# Antibody substitutions against a Bacillaceae DUF2524 domain-containing protein

The target was a DUF2524 domain-containing protein from Bacillaceae: MATRQSVENCLQQCEEVLRIASDEYTQGAKQEHYNDESYIEAQGLLQTAANEIETLVASGNLQQREQLKLMRNQIQQMQHNMIVLNR

The starting antibody Fv, numbered sequentially along each chain, was: VH: QVQLVQSGAEVKKPGASVKVSCKASGYTFLGNDFHWVRQAPGQGLEWIGKINYGNGETHFNQKFEDRATLTVDRSTSTVYMELSSLRSEDTAVYYCAKTGVRTMKYWGQGTTVTVSS VL: DIQMTQSPSSLSASVGDRVTITCRTSGNIGRKLAWYQQKPGKAPKLLIYNRRFLQDAVPSRFSGSGSGTDYTLTISSLQPEDFATYYCQHYSRRTNTFGGGTKVEIK

Structure prediction before any mutation:
Amino acid sequence: MATRQSVENCLQQCEEVLRIASDEYTQGAKQEHYNDESYIEAQGLLQTAANEIETLVASGNLQQREQLKLMRNQIQQMQHNMIVLNR
Amino acid sequence: QVQLVQSGAEVKKPGASVKVSCKASGYTFLGNDFHWVRQAPGQGLEWIGKINYGNGETHFNQKFEDRATLTVDRSTSTVYMELSSLRSEDTAVYYCAKTGVRTMKYWGQGTTVTVSS
Amino acid sequence: DIQMTQSPSSLSASVGDRVTITCRTSGNIGRKLAWYQQKPGKAPKLLIYNRRFLQDAVPSRFSGSGSGTDYTLTISSLQPEDFATYYCQHYSRRTNTFGGGTKVEIK
């Protein structure tokens, strides 16, 4: 069973990851440089966040699962955007 | 809620060693690194080094590499810093800090180490 | 290793003033810069990470900018609780370096 503290900490860190990834995405679109080490690091942070969400969603209560699924959608959308830009 | 609680003040003689503990509580899935930072009286912040809580990997400020040892005791959720061959200029407050997503977000209360004859 | 030059080392300002603190680096650190606030007798507090993102509960009067080798912390309207020492910091996988600090004092 996911604890309230662990879900809150996950959501908070995911927000920070999304801010970092969005910044890298925006800078990448402006500079047309997609192989930047920082860009790749941000993609790694997104994947780690996605993995943690899957861990917590499996054992969360109904309210926790809803919050985590919303965050998962945002993480997955950013992952998609960063892949498409780098294409 | 992440909390870091450090061991109490230390008074040491030159040439001795000191070992400061940092007990962690609370969970985050990112930020597995614990840092040590010191601050001499009236001076700025000086990074000593860091240790990865999970795998024990360490990195040090070159200045401290020969004298500092960082360890983890996972059974007690505690990180340790040992500084050997103490000198009077090692008198400082020693902080442990845990990484959030990118850098040092969570800080201990500090441990005063005084090195005097 | 990256060297950090923080300026000014101290400044005096009045409540309501706009305050600007500068951090210059010896090499390009990209977006991997943080700002900390420290009050006497207290541990440092993370204000800004990734050069510009405010940490939780940090007031919007704080802002960060810059890239490459030049970075700025700005307090748009100084408040009484903002009198403190501020540090910039470069972070990386292997090394971390703090600037020398900027003490902001009441005028």

All structures and binding outcomes here are computer predictions, not measurements.

## 1. Heavy V101Q, light K32M and light R51E

Together these substitutions were predicted to be severely damaging. Heavy V101 in CDR-H3 had rested against target Q13, E16 and L45, while light K32 (CDR-L1) and R51 (CDR-L2) had formed salt bridges with target E41 and D23. The variant could not be placed reliably on the target, so lost charge pairing is only a plausible explanation.

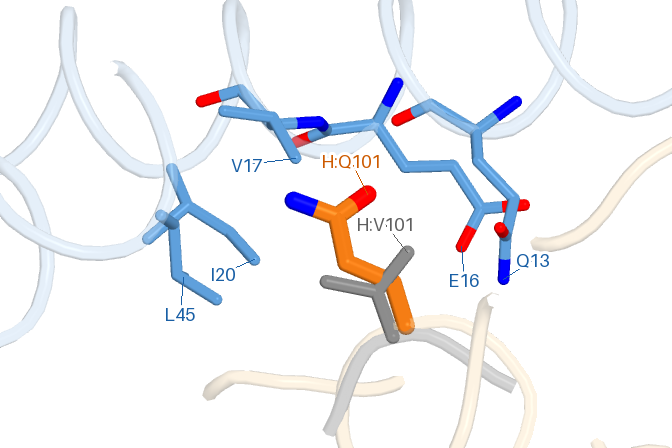
Heavy V101Q overlaid on the earlier pose near target Q13, E16 and L45, with the old side chain gray, the new one orange and target residues blue. These views use one predicted model apiece and draw its polar contacts as dashes; only those that persist from model to model count as bonds in the text.

## 2. Heavy G100N and light R52K

Predicted affinity was higher, and this became the working design. In CDR-H3, heavy N100 kept the glycine's backbone hydrogen bond to target Q13 and added side-chain bonds to Q13 and E16. Light K52 preserved the salt bridge to target D23, although heavy K105 lost its own to E16. The amide's new bonds probably helped, but neither substitution was tested alone.

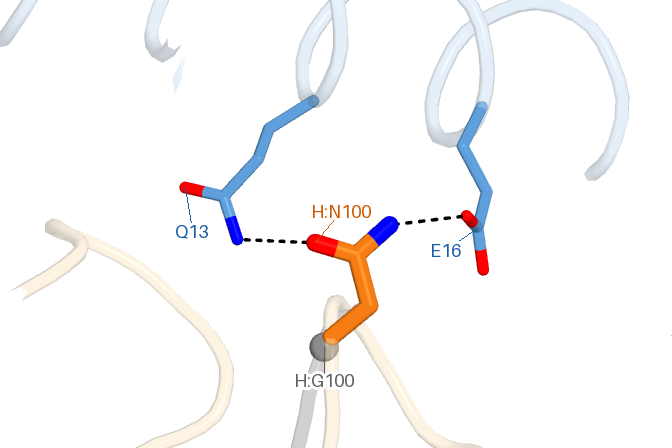
Heavy G100N beside target Q13 and E16.

## 3. Light R51D and light L54E

This CDR-L2 pair lowered predicted affinity. Light D51 gave up the salt bridge to target D23, and light 54 had no stable contact before or after. Adding negative charge to a loop facing an aspartate was the likely problem.

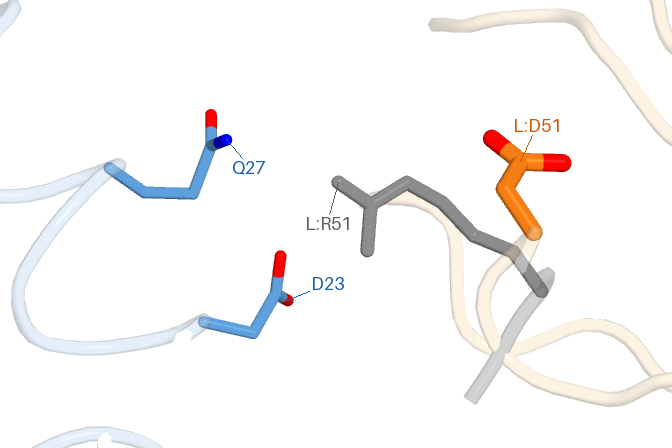
Light R51D near target D23 and Q27.

## 4. Heavy L30G and light Y49V

Here predicted affinity was much lower. Glycine in CDR-H1 lost heavy L30's packing against target L45 and T48 and its backbone bond to Q13. Light Y49, a framework residue, had leaned on target E16 and hydrogen-bonded to R19, whereas valine only grazed E16. Both smaller residues presumably left helical surface uncovered.

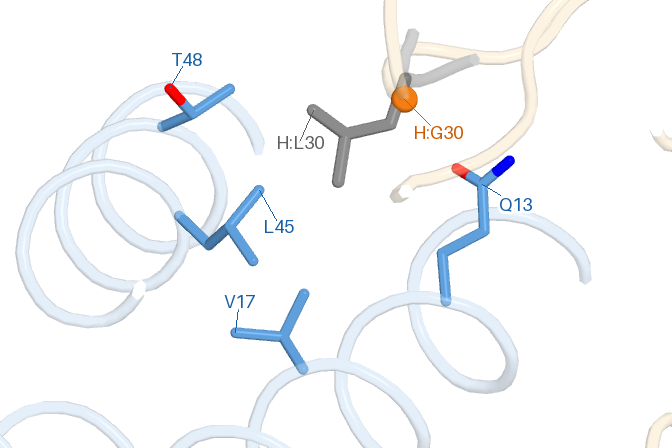
Heavy L30G with target Q13, L45 and T48.

## 5. Heavy R102L

This CDR-H3 substitution was predicted to be advantageous and was carried forward. The arginine had lain against target I20 and formed a salt bridge with E41; leucine packed against E41 and L45. A compact hydrophobic side chain apparently suited this partly nonpolar patch well enough to outweigh the lost charge pair.

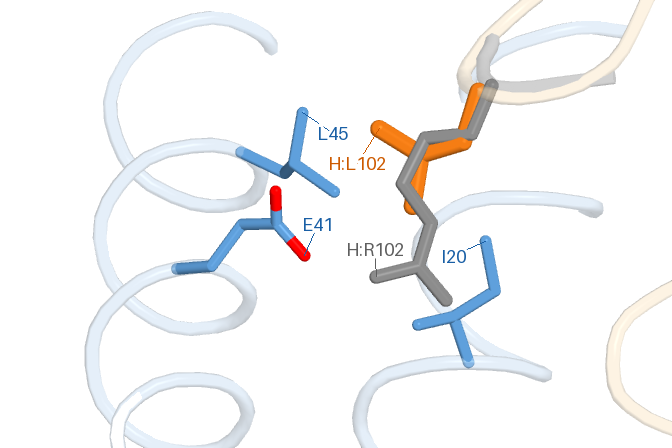
Heavy R102L among target I20, E41 and L45.

## 6. Heavy L102W and light F53I

The combination was predicted to be strongly damaging. Heavy W102 traded contact with target E41 for I20, and light I53 in CDR-L2 kept target R19 but exchanged D23 for I20. Heavy N100 lost its backbone bond to target Q13 and heavy V101 left V17, suggesting that CDR-H3 sat less well.

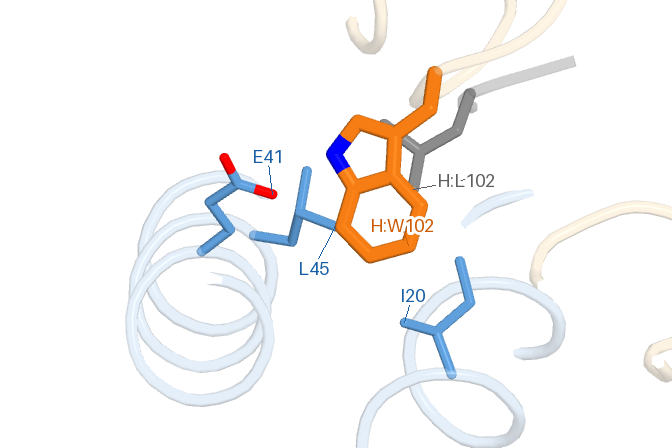
Heavy L102W with target I20, E41 and L45.

## 7. Heavy F29N, heavy L30I and light K32R

With these three, predicted affinity rose, giving a new working design. Heavy N29 gave up the phenylalanine's broad packing, which included target C10, C14 and T48, and hydrogen-bonded to E52. Heavy I30 kept its backbone bond to target Q13, while its packing moved from L45 and T48 to Q13, A49 and E52.

Light R32 retained the salt bridge to target E41, added one to E24 and bonded to the S38 backbone, as suits arginine's long, multipronged side chain. Any of the three could have contributed.

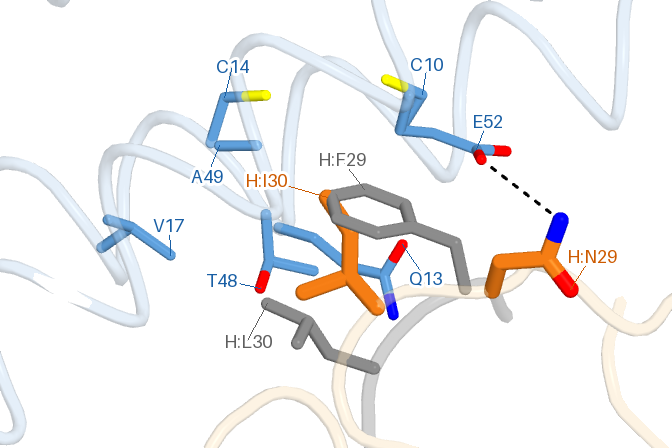
Heavy L30I and F29N near target C10, Q13, C14, T48, A49 and E52.

## 8. Heavy N29K and heavy L102W

Predicted affinity fell steeply. Heavy K29 still touched target E52 but lost the hydrogen bond without forming a salt bridge. Heavy W102 added target A42 to the leucine's I20, E41 and L45, yet light R32 lost its links to target E24 and S38. The bulky ring may have disturbed its neighbors, though the lysine's share is unknown.

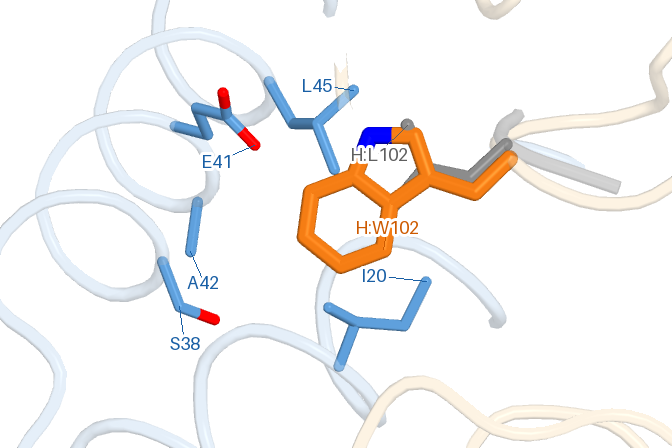
Heavy L102W near target I20, S38, E41, A42 and L45.

## 9. Heavy L102A, light Y49F and light D56G

This set was predicted to be very damaging. Heavy A102 scarcely reached target I20 and lost E41 and L45. Light F49 kept target I20 but lost E16 and, lacking a hydroxyl, the bond to R19. Light D56 in CDR-L2 had made only marginal contact, and glycine made no lasting one. Heavy N100 also lost hydrogen bonds, so the damage may have spread beyond the trimmed side chains.

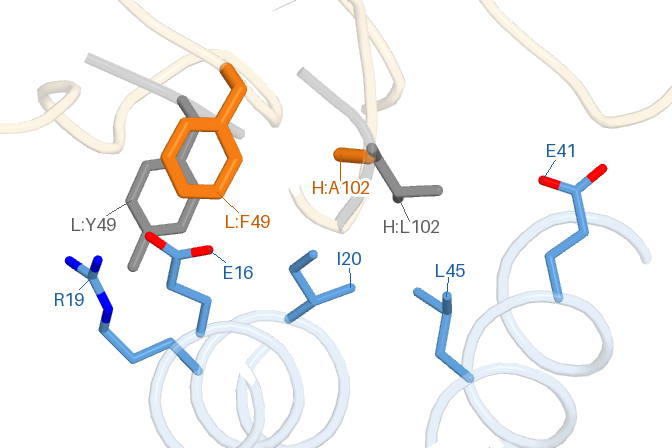
Light Y49F and heavy L102A with target E16, R19, I20, E41 and L45.

## 10. Light R31V, light Y49W and light N50S

The variant had far lower predicted affinity. Light R31 in CDR-L1 had paired with target E24, light Y49 had engaged E16, R19 and I20, and light N50 in CDR-L2 had hydrogen-bonded to D23. No dependable pose emerged, leaving the new residues' contacts unknown.

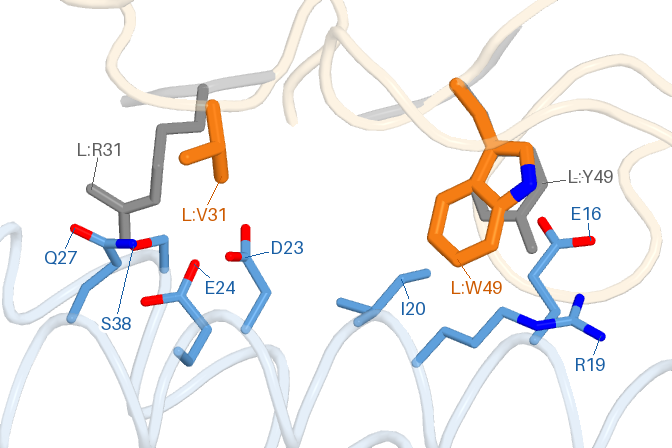
Light Y49W and R31V superimposed on the earlier pose near target E16, R19, I20, E24 and Q27.

## 11. Heavy G31Y and light R93L

These were predicted to be tolerated, with no clear change, and were not kept. In CDR-H1, heavy G31 had only brushed target Q13; tyrosine packed against Q13, V17, L45 and T48 and bonded to the L45 and A49 backbone. Light L93 in CDR-L3 settled against target E41, which the arginine had hardly touched. Losses may have offset these gains, including heavy N29's bond to target E52 and heavy V101's packing on I20.

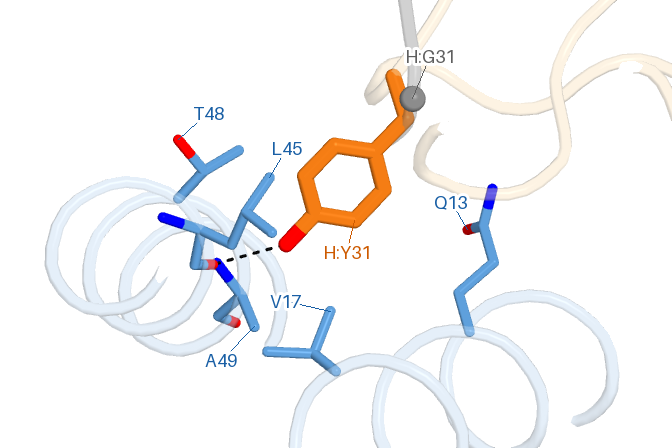
Heavy G31Y with target Q13, V17, L45, T48 and A49.

## 12. Heavy N29R, heavy L102I and light F53Y

Predicted affinity was lower than for the working design. Heavy R29 replaced the hydrogen bond to target E52 with a salt bridge, and light Y53 added a hydrogen bond to D23. However, heavy I102 lost target E41, heavy I30 lost E52 and light Y49 lost I20. The new polar contacts apparently did not make up for the lost packing.

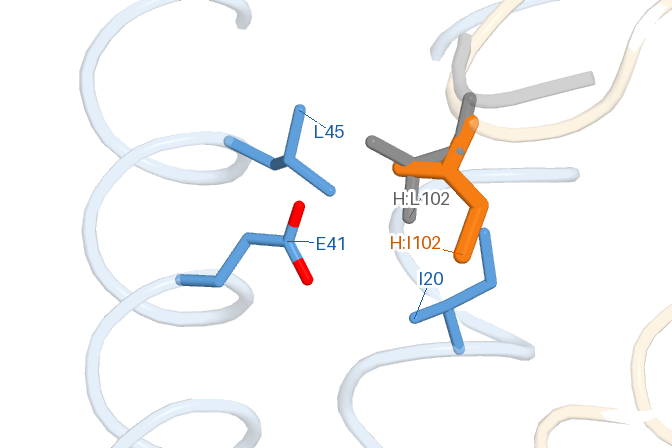
Heavy L102I beside target I20, E41 and L45.

## 13. Light Y49Q

On its own, this substitution was predicted to be highly damaging. Glutamine hydrogen-bonded to target E16 but lost the tyrosine's packing against E16 and I20 and its bond to R19. Light K52 also lost its salt bridge to target D23. The site seemed to need both a flat ring and a well-placed hydroxyl, consistent with the valine, phenylalanine and tryptophan variants.

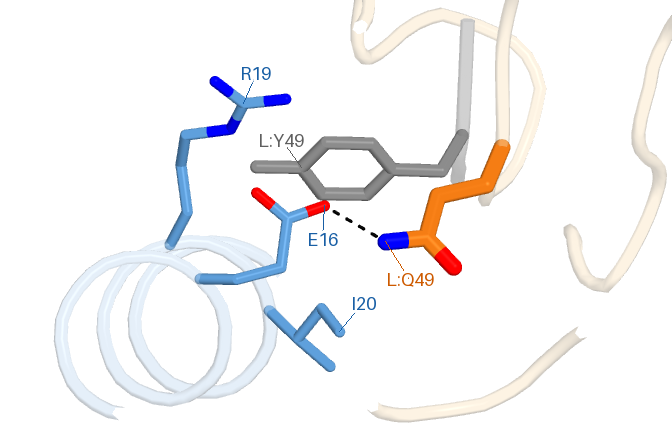
Light Y49Q near target E16, R19 and I20.

## 14. Light F53R

Arginine here sharply reduced predicted affinity. The phenylalanine had lain across target R19 and D23; its replacement lost D23 and brought a positive charge close to R19. The pose shifted, and heavy N100 lost its bonds to target Q12 and E16. Repulsion probably contributed, even in a loop whose other basic residues paired with target D23.

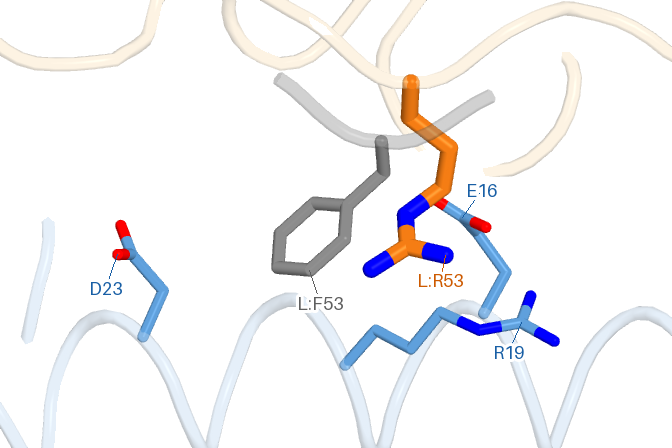
Light F53R with target E16, R19 and D23.

## 15. Heavy I30Q, light R32N and light F53W

The trio was predicted to be severely damaging. In a shifted pose, heavy Q30 lost the isoleucine's packing and made only a backbone bond to target E52. Light N32 had a hydrogen bond to target E41 in place of the salt bridges to E24 and E41. Light W53 kept target R19 and D23 and added I20, making the other substitutions the likelier causes.

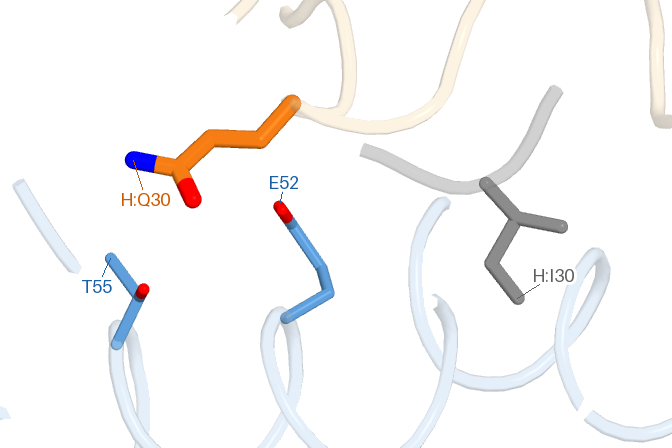
Heavy I30Q near target E52 and T55, with the old binder overlaid on the new pose.

## 16. Heavy I30T, light G30R and light N50F

Predicted affinity dropped substantially. The pose moved, and heavy T30 held none of the isoleucine's contacts with target Q13, A49 and E52. In CDR-L1, light R30 reached target E37 for a salt bridge where glycine had no stable contact. Light F50 exchanged the hydrogen bond to target D23 for packing against I20 and D23. Losing the heavy-chain hydrophobic anchor may have mattered, though it was not tested separately.

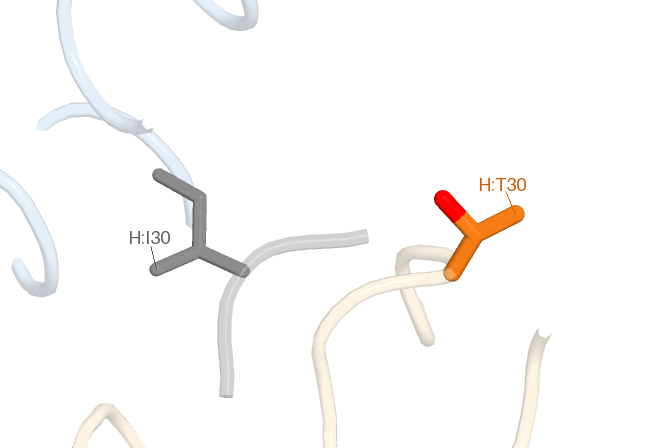
Heavy I30T with the old binder overlaid on the new pose and no target residue near enough to draw.

## The final design and the target's preferences

The best design overall was variant 7, carrying heavy F29N, L30I, G100N and R102L with light K32R and R52K. Its interface was modelled confidently, and its predicted affinity was far higher than at the start: VH: QVQLVQSGAEVKKPGASVKVSCKASGYTNIGNDFHWVRQAPGQGLEWIGKINYGNGETHFNQKFEDRATLTVDRSTSTVYMELSSLRSEDTAVYYCAKTNVLTMKYWGQGTTVTVSS VL: DIQMTQSPSSLSASVGDRVTITCRTSGNIGRRLAWYQQKPGKAPKLLIYNRKFLQDAVPSRFSGSGSGTDYTLTISSLQPEDFATYYCQHYSRRTNTFGGGTKVEIK

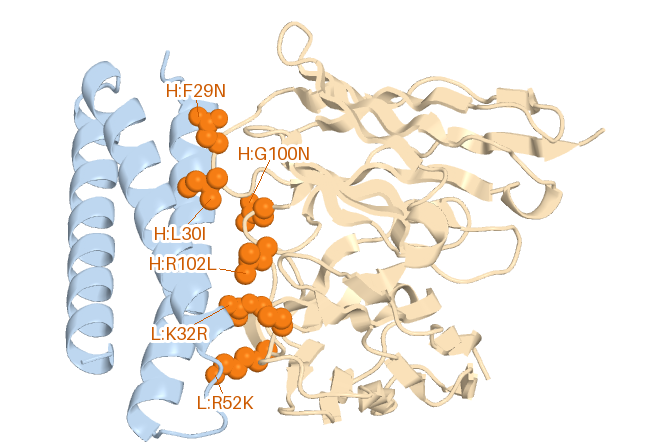
The final complex, with the target pale blue, the binder pale orange and side chains differing from the start as orange spheres.

The predictions favored aliphatic side chains against the target's helices: heavy I30 at target Q13, A49 and E52, and heavy V101 and L102 around I20 and L45. Amides at heavy 29 and 100 supplied hydrogen bonds, the first to target E52 and the second to Q12 and E16. On the light chain, they favored basic residues at 31, 32, 51 and 52 facing target D23, E24 and E41, with N50 also bonding to D23. Light Y49 and F53 provided aromatic cover from target E16 to D23.

The clearest predicted liabilities, each tested alone, were glutamine at light 49 and arginine at light 53. Evidence from combined substitutions also argued against acids at light 51, small or polar residues at heavy 30, and alanine or tryptophan at heavy 102. Overall, the predictions favored additions that preserved the surrounding packing and hydrogen bonds.